# Point mutations in a minibinder against Streptomyces acyl carrier protein

The site on this Streptomyces acyl carrier protein posed a problem of mixed chemistry. Exposed hydrophobic side chains lay along a helix and the loop after it, interspersed with aspartates and glutamates. A binder had to cover the greasy surface without cutting those carboxylates off from water or other polar partners.

Target sequence: MPHYRAKEDHREMQPMSDCYEALAYQLTHSFSIPRKKITPSATLDDVGLDSLGVVELFLSLQEIWGIPLDEGQVTPSLTIAQTATLIEKQLTAARGDTAP

Starting minibinder, 67 residues: SPFLSEEGQREARKRYQLRRARRFLRRLYRLKSRLEARGDGRLTRELIRVTERLIAAVYVYMRRVQQ

Modelled complex:
Amino acid sequence: MPHYRAKEDHREMQPMSDCYEALAYQLTHSFSIPRKKITPSATLDDVGLDSLGVVELFLSLQEIWGIPLDEGQVTPSLTIAQTATLIEKQLTAARGDTAP
Amino acid sequence: SPFLSEEGQREARKRYQLRRARRFLRRLYRLKSRLEARGDGRLTRELIRVTERLIAAVYVYMRRVQQ
């Protein structure tokens, strides 16, 4: 049996948190938010975004990934985990992929 | 000229917030125009709808700031 399957298994099933880490990267890189403030339960307000800042974040995500984000969810009270879930849902719908 | 009293700080913050919102609104309208010029797909139509809702959210923000 070839060993190449063991390498693919070590590459592991990607966790659903890839959207979370990409979002955290945007918050740190584009909005200058310290990484230590970025936790799943922190709200966008907790990390310093007001409602306009949330709109700016969603526009940036739309421009970077070409995804439509539901404006009805555009509030500073979203947690970072909830925001990542919105991104993931839209990416899944746009790509036709089901998260692994 | 305004001093940096609590009232002066609040008024300066309001002016900054409104300038920022107006600049961002122009960016959103430019994006919407570019998307409408493409006008050719389900994803593009959804992006236009989201952009329109973001524009509406900026107007709500501006009204709140002015209160």

In the starting design, binder helix 1 lay across target Leu52, Val55 and Leu59, with arginines reaching target Asp50, Glu56 and Glu63. Binder helix 2 ran from the target loop around Pro68 back to Leu52. Each mutant was made from the running best and compared with it.

All structures and effects on binding described here came from computational prediction, not from experiment.

## A21I

The A21I mutant ranked far lower than the starting design. Binder Ala21, in helix 1, had only grazed target Leu52, and with isoleucine the binder could not be placed reliably on the target. Although a hydrophobic residue might seem a natural partner for leucine, the branched side chain may have been too bulky for the space.

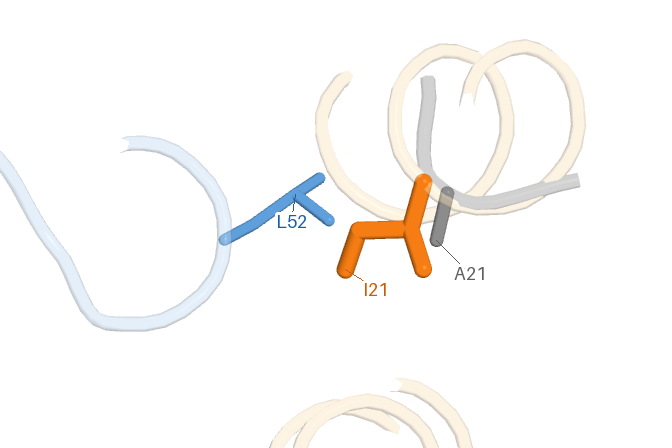
A21I overlaid on the earlier design's pose near target Leu52, with the old side chain in gray, the new one in orange and target residues in blue. Here and below, any dashes link polar atoms that lie close in one sampled model; the text goes by what most predictions agree on, which may be fewer bonds.

## R64Q

R64Q left predicted binding essentially unchanged. Neither arginine nor glutamine at this position, late in binder helix 2, made a persistent contact with the target. Elsewhere, binder Arg53 switched its salt bridge from target Glu71 to Asp70, trading one carboxylate for its neighbor. The starting design remained the running best.

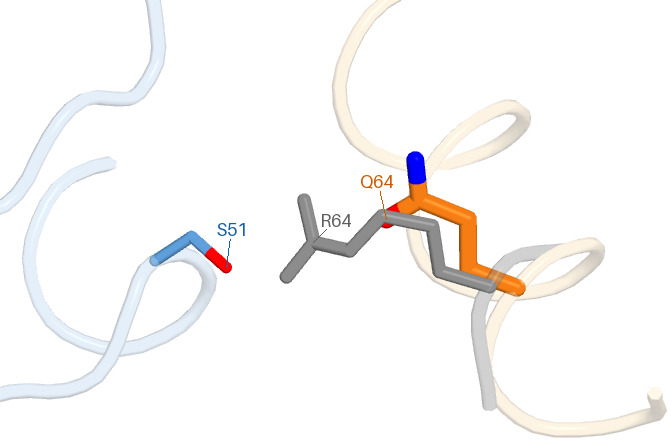
R64Q shown with target Ser51.

## A21Q

A21Q was predicted to diminish binding sharply. The light touch of binder Ala21 on target Leu52 again gave way to a complex with no dependable arrangement. Since polar glutamine and nonpolar isoleucine fared alike, size was a likelier cause than polarity.

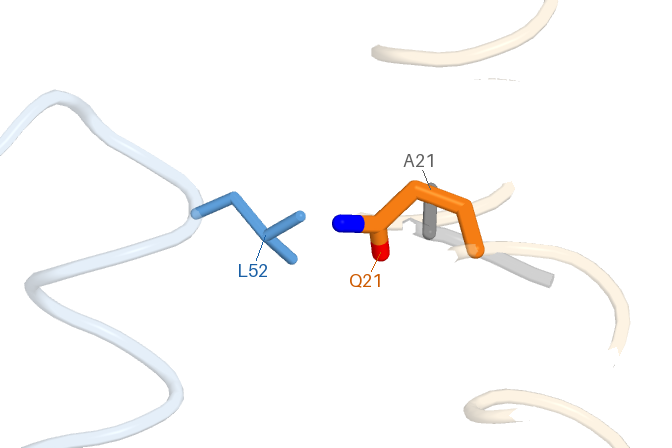
A21Q overlaid on the earlier design's pose beside target Leu52.

## L31Y

The L31Y mutant was predicted to bind far better and became the running best. In binder helix 1, Leu31 had only brushed target Leu59, Gln62 and Glu63, whereas tyrosine rested against Leu59 and Glu63. The longer aromatic side chain probably closed a gap, and a ring tipped with a hydroxyl is well suited to a border between hydrophobic and charged surface.

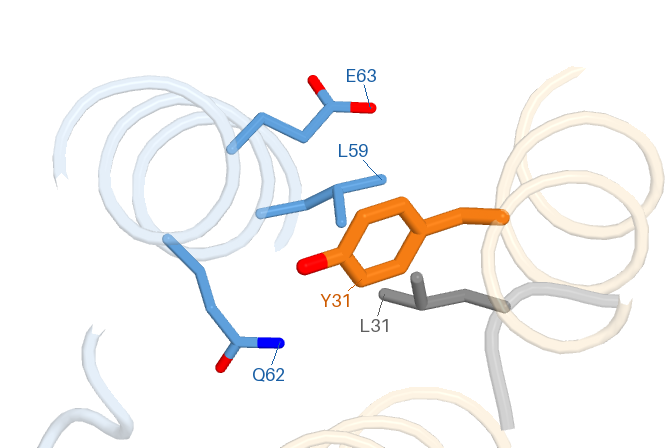
L31Y with target Leu59, Gln62 and Glu63.

## R20Q

R20Q ranked far below the running best. Arg20, in binder helix 1, had formed salt bridges with target Asp50 and Glu56 while lying against Leu52. The glutamine mutant yielded no trustworthy model of the complex. Charge, reach and packing surface had all changed together, so the loss could not be assigned to any one of them.

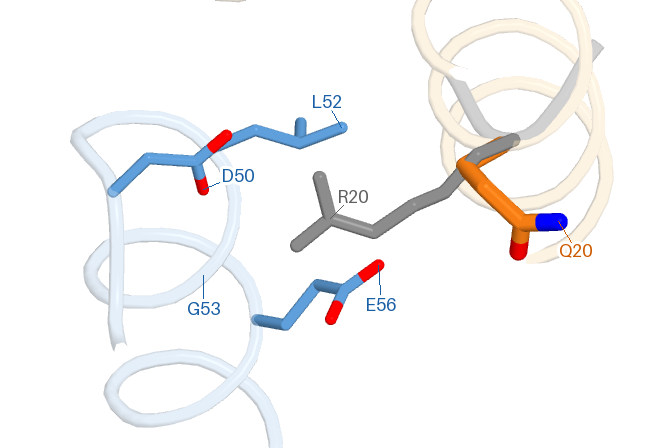
R20Q overlaid on the earlier design's pose near target Asp50, Leu52, Gly53 and Glu56.

## R64I

With R64I, the ranking held roughly level. Isoleucine, like the binder arginine it replaced, found no lasting partner on the target, so the added hydrophobic surface apparently had nothing to cover. The salt bridge between binder Arg20 and target Glu56 disappeared at no evident cost.

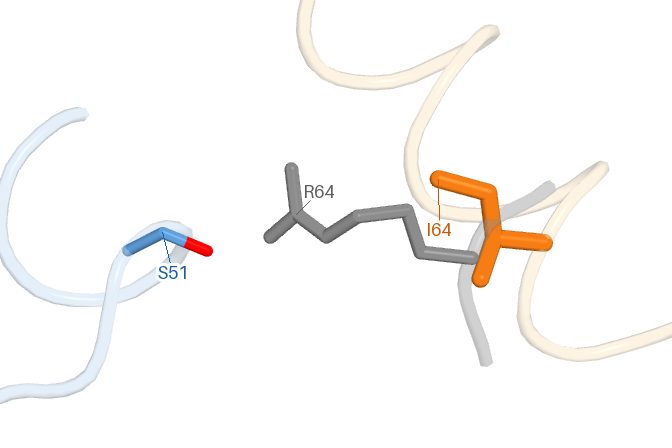
R64I shown with target Ser51.

## R64Q on the L31Y background

In this setting too, R64Q was expected to have little effect on affinity. Binder position 64 stayed disengaged before and after, although binder Arg34 gained a salt bridge with target Glu63. Charged, polar and hydrophobic residues had now performed alike, consistent with a position outside the interface. The running best kept Arg64.

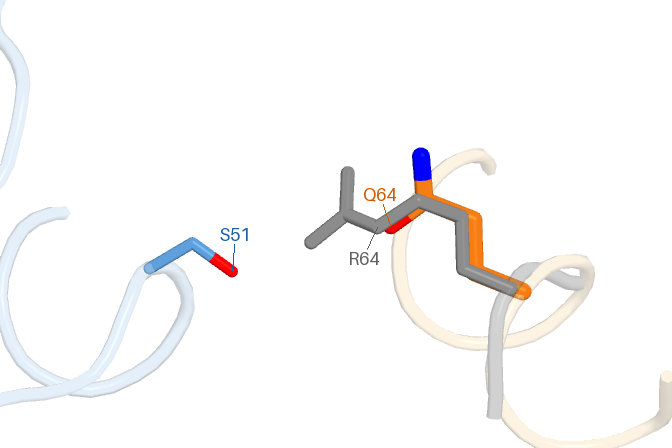
R64Q on the L31Y background, shown with target Ser51.

## F24L

F24L was expected to enhance affinity greatly, and it joined L31Y in the running best. Phe24, in binder helix 1, had covered target Leu52, Val55, Glu56 and Leu59, and leucine kept all of these except Leu59. Binder Ala21 now settled against Leu52, while Arg20 lost its bridge to Glu56. The smaller side chain may have let the helix sit more snugly, a benefit that the extent of its own contacts would not have suggested.

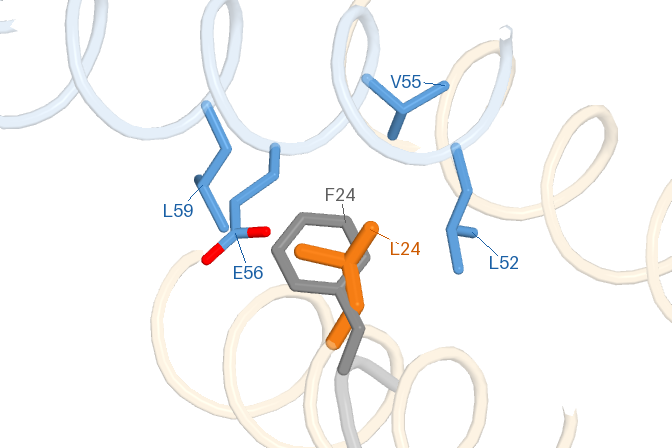
F24L with target Leu52, Val55, Glu56 and Leu59.

## L43R

The L43R mutant ranked about even with the running best and was not retained. Leu43, in binder helix 2, had leaned on target Pro68. Arginine instead reached toward the target's C-terminus, touching Ala94 and forming a salt bridge with Asp97. This peripheral, probably solvent-exposed ion pair may only have made up for the lost packing.

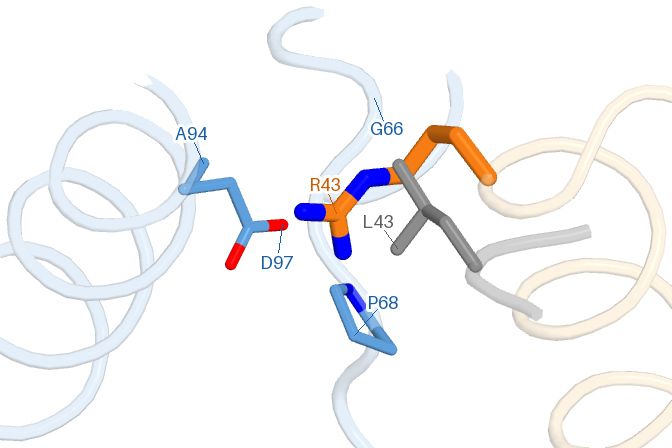
L43R with target Gly66, Pro68, Ala94 and Asp97.

## R20Y

A large reduction in affinity was expected for R20Y. Tyrosine preserved the contact of binder Arg20 with target Leu52 and made a hydrogen bond to Glu56, but the salt bridge with Asp50 was gone. Binder Ala21 also came away from Leu52. The large, rigid ring may have disturbed the close fit of helix 1, in addition to removing an ion pair.

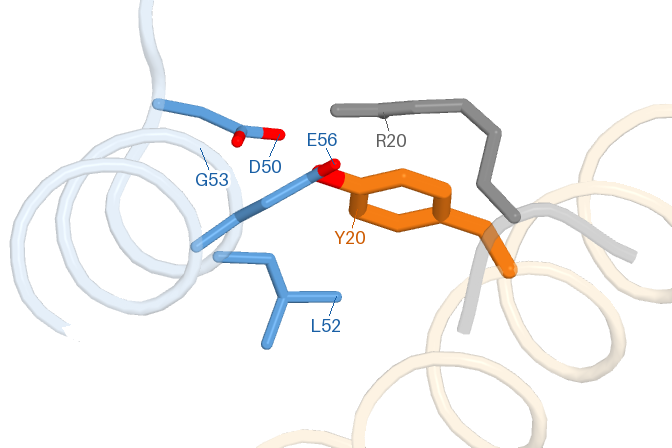
R20Y with target Asp50, Leu52, Gly53 and Glu56.

## E46L

E46L made no appreciable difference to predicted binding. Glu46, in binder helix 2, had rested on target Pro68, and leucine did the same. The contact probably relied on the hydrocarbon portion that both side chains offer, with little to gain from making the whole residue nonpolar.

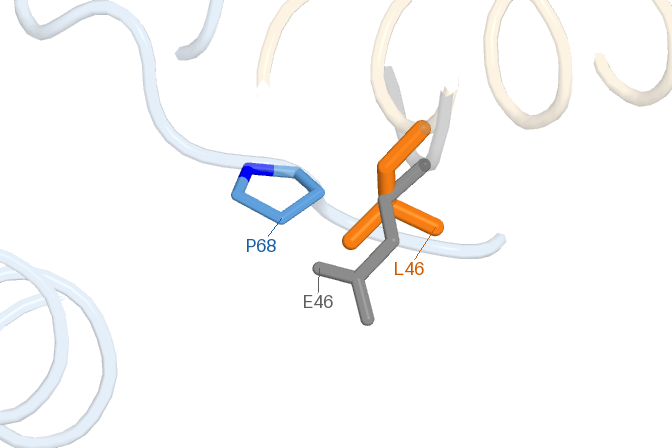
E46L beside target Pro68.

## V50A

The V50A mutant was predicted to bind about as well as the running best. Val50, in binder helix 2, had touched target Pro68 and Asp70, and alanine kept only Pro68. Valine's extra methyl groups seemed to contribute little, plausibly because an aspartate is a poor hydrophobic partner. Val50 stayed in place.

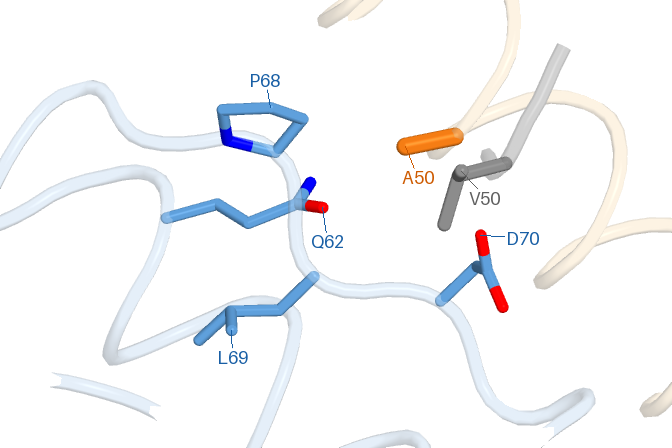
V50A with target Gln62, Pro68, Leu69 and Asp70.

## E46K

Reversing the charge with E46K scarcely moved the ranking. Lysine lay against target Pro68 as binder Glu46 had, and it formed no salt bridge despite the target's acidity. Together with E46L, this suggested that charge mattered little here. Glu46 was kept.

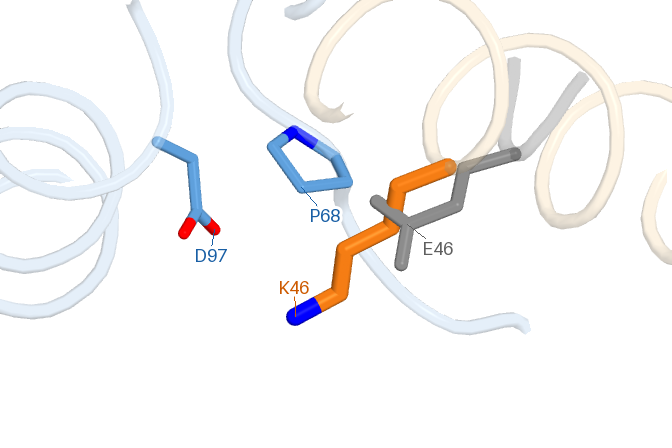
E46K with target Pro68 and Asp97.

## V58I

Predicted affinity was much the same with V58I. Val58, in binder helix 2, had contacted target Leu52 and Val55, whereas isoleucine contacted Val55 alone. The additional carbon was accommodated but apparently filled no useful space, and the mutation was not carried forward.

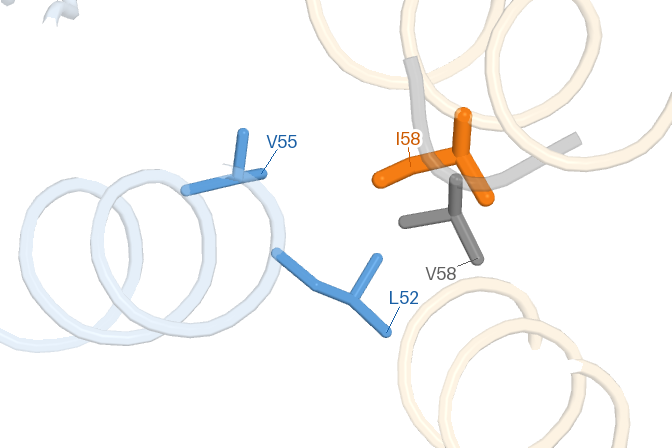
V58I with target Leu52 and Val55.

## L54Y

L54Y ranked on a par with the running best. Leu54, in binder helix 2, had sat against target Val55, Phe58 and Val74. Tyrosine kept those partners, extended to Gln62 and Glu71, and hydrogen-bonded to the backbone of Leu69. Binder Arg53 also came to rest on Glu71. The broader contacts did not explain the flat outcome, although the cost of displacing water from polar groups may have offset them.

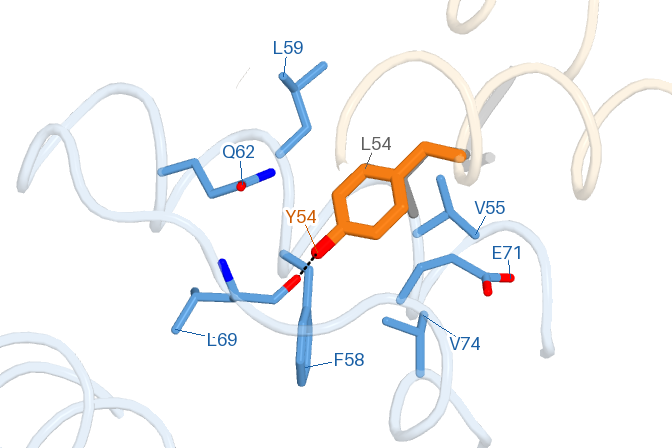
L54Y with target Val55, Phe58, Leu59, Gln62, Leu69, Glu71 and Val74.

## L54K

L54K was predicted to boost binding and entered the running best. Compared with binder Leu54, lysine kept target Val55 and Phe58, gave up Val74, and added Leu59 and Glu71. Its amino group formed a salt bridge with Glu71 and hydrogen bonds to Gln62 and the Leu69 backbone.

Elsewhere, binder Leu47 shifted from target Gly66 to Gln62, and binder Val50 left Asp70. Binder Thr51 and Tyr61 gained hydrogen bonds to target Gln62 and Asp50, respectively. Tyrosine at position 54 had also reached the Leu69 backbone without benefit, so the advantage probably lay in lysine's flexible hydrocarbon stem delivering a positive charge to this polar, acidic spot.

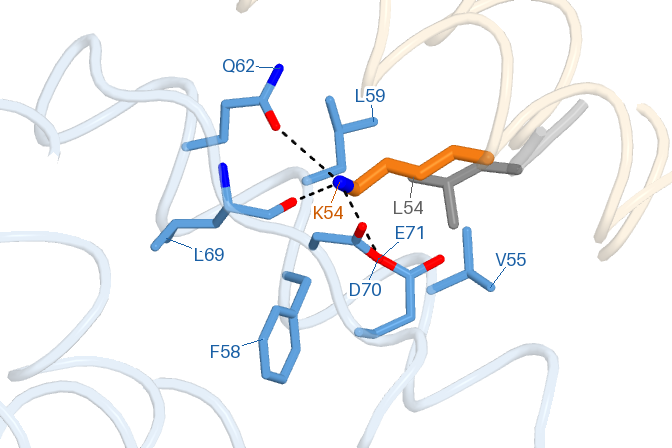
L54K with target Val55, Phe58, Leu59, Gln62, Leu69, Asp70 and Glu71.

## R20H

The R20H mutant was comparable in rank to the running best, which kept its arginine. Histidine maintained the contact with target Leu52 but lacked the salt bridge of binder Arg20 to Asp50, while binder Leu47 regained target Gly66. That bridge was therefore dispensable in this design. The compact ring may have fitted where glutamine and tyrosine had not, or the interface containing Lys54 may have been more forgiving. The differing backgrounds left the question open.

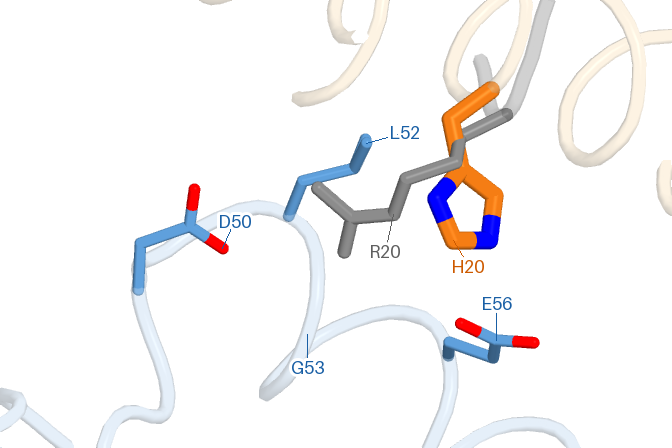
R20H with target Asp50, Leu52, Gly53 and Glu56.

## R27Y

R27Y was predicted neither to boost nor to diminish binding noticeably, and it was not adopted. Arg27, in binder helix 1, had formed salt bridges with target Glu56 and Glu63, hydrogen-bonded to Ser60 and lain across Leu59. Tyrosine contacted Leu59 and Glu63 and hydrogen-bonded to the latter. Meanwhile, binder Arg20 recovered its bridge to Glu56, and binder Tyr31 gained a hydrogen bond to target Gln62. These adjustments may have compensated for the lost ion pairs.

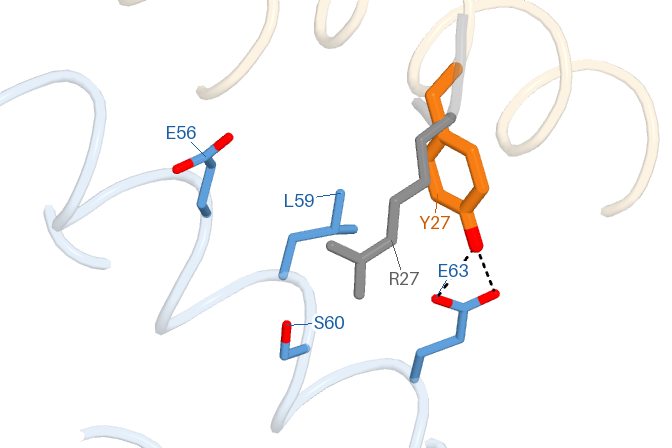
R27Y with target Glu56, Leu59, Ser60 and Glu63.

## The F24L/L31Y/L54K design

The best design overall was F24L/L31Y/L54K. It ranked far higher than the starting design, and its interface was predicted with confidence.

Final sequence: SPFLSEEGQREARKRYQLRRARRLLRRLYRYKSRLEARGDGRLTRELIRVTERKIAAVYVYMRRVQQ

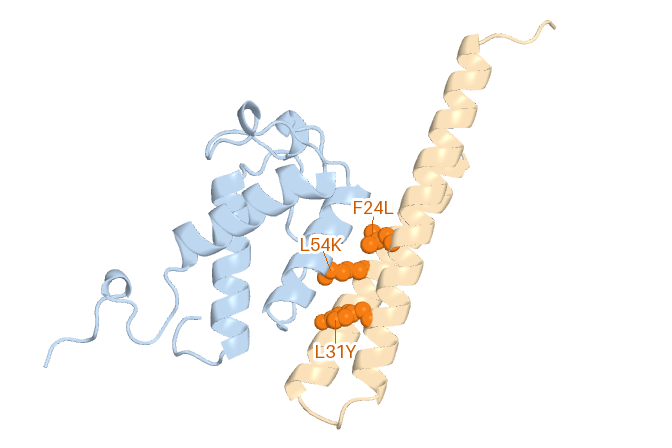
The final complex, with the target in pale blue, the binder in pale orange and the side chains that differ from the start as orange spheres.

## What the predictions favored at this site

The predictions favored closely fitted cover for target Leu52, Val55 and Leu59, bordered by polar partners for the acidic residues. In binder helix 1, this meant a small alanine at 21, leucine rather than phenylalanine at 24, and tyrosine at 31 spanning target Leu59 and Glu63. Position 20, against target Leu52, accepted arginine or, in the final background, histidine. Position 27 accepted arginine or tyrosine, both combining packing with a polar tip.

In binder helix 2, lysine was preferred at 54, where it could cross hydrophobic surface and engage target Gln62, Glu71 and the Leu69 backbone. Binder Leu28, Leu47, Thr51 and Tyr61 also supported the modelled interface, but their importance was not tested. Positions 43, 46, 50, 58 and 64 tolerated the replacements tried and offered no gain.

The changes to avoid were larger side chains at binder position 21 and glutamine or tyrosine at 20, all close to target Leu52. Extra contacts alone did not reliably improve predicted binding, which seemed to depend more on matching each side chain's size and polarity to the surface it faced.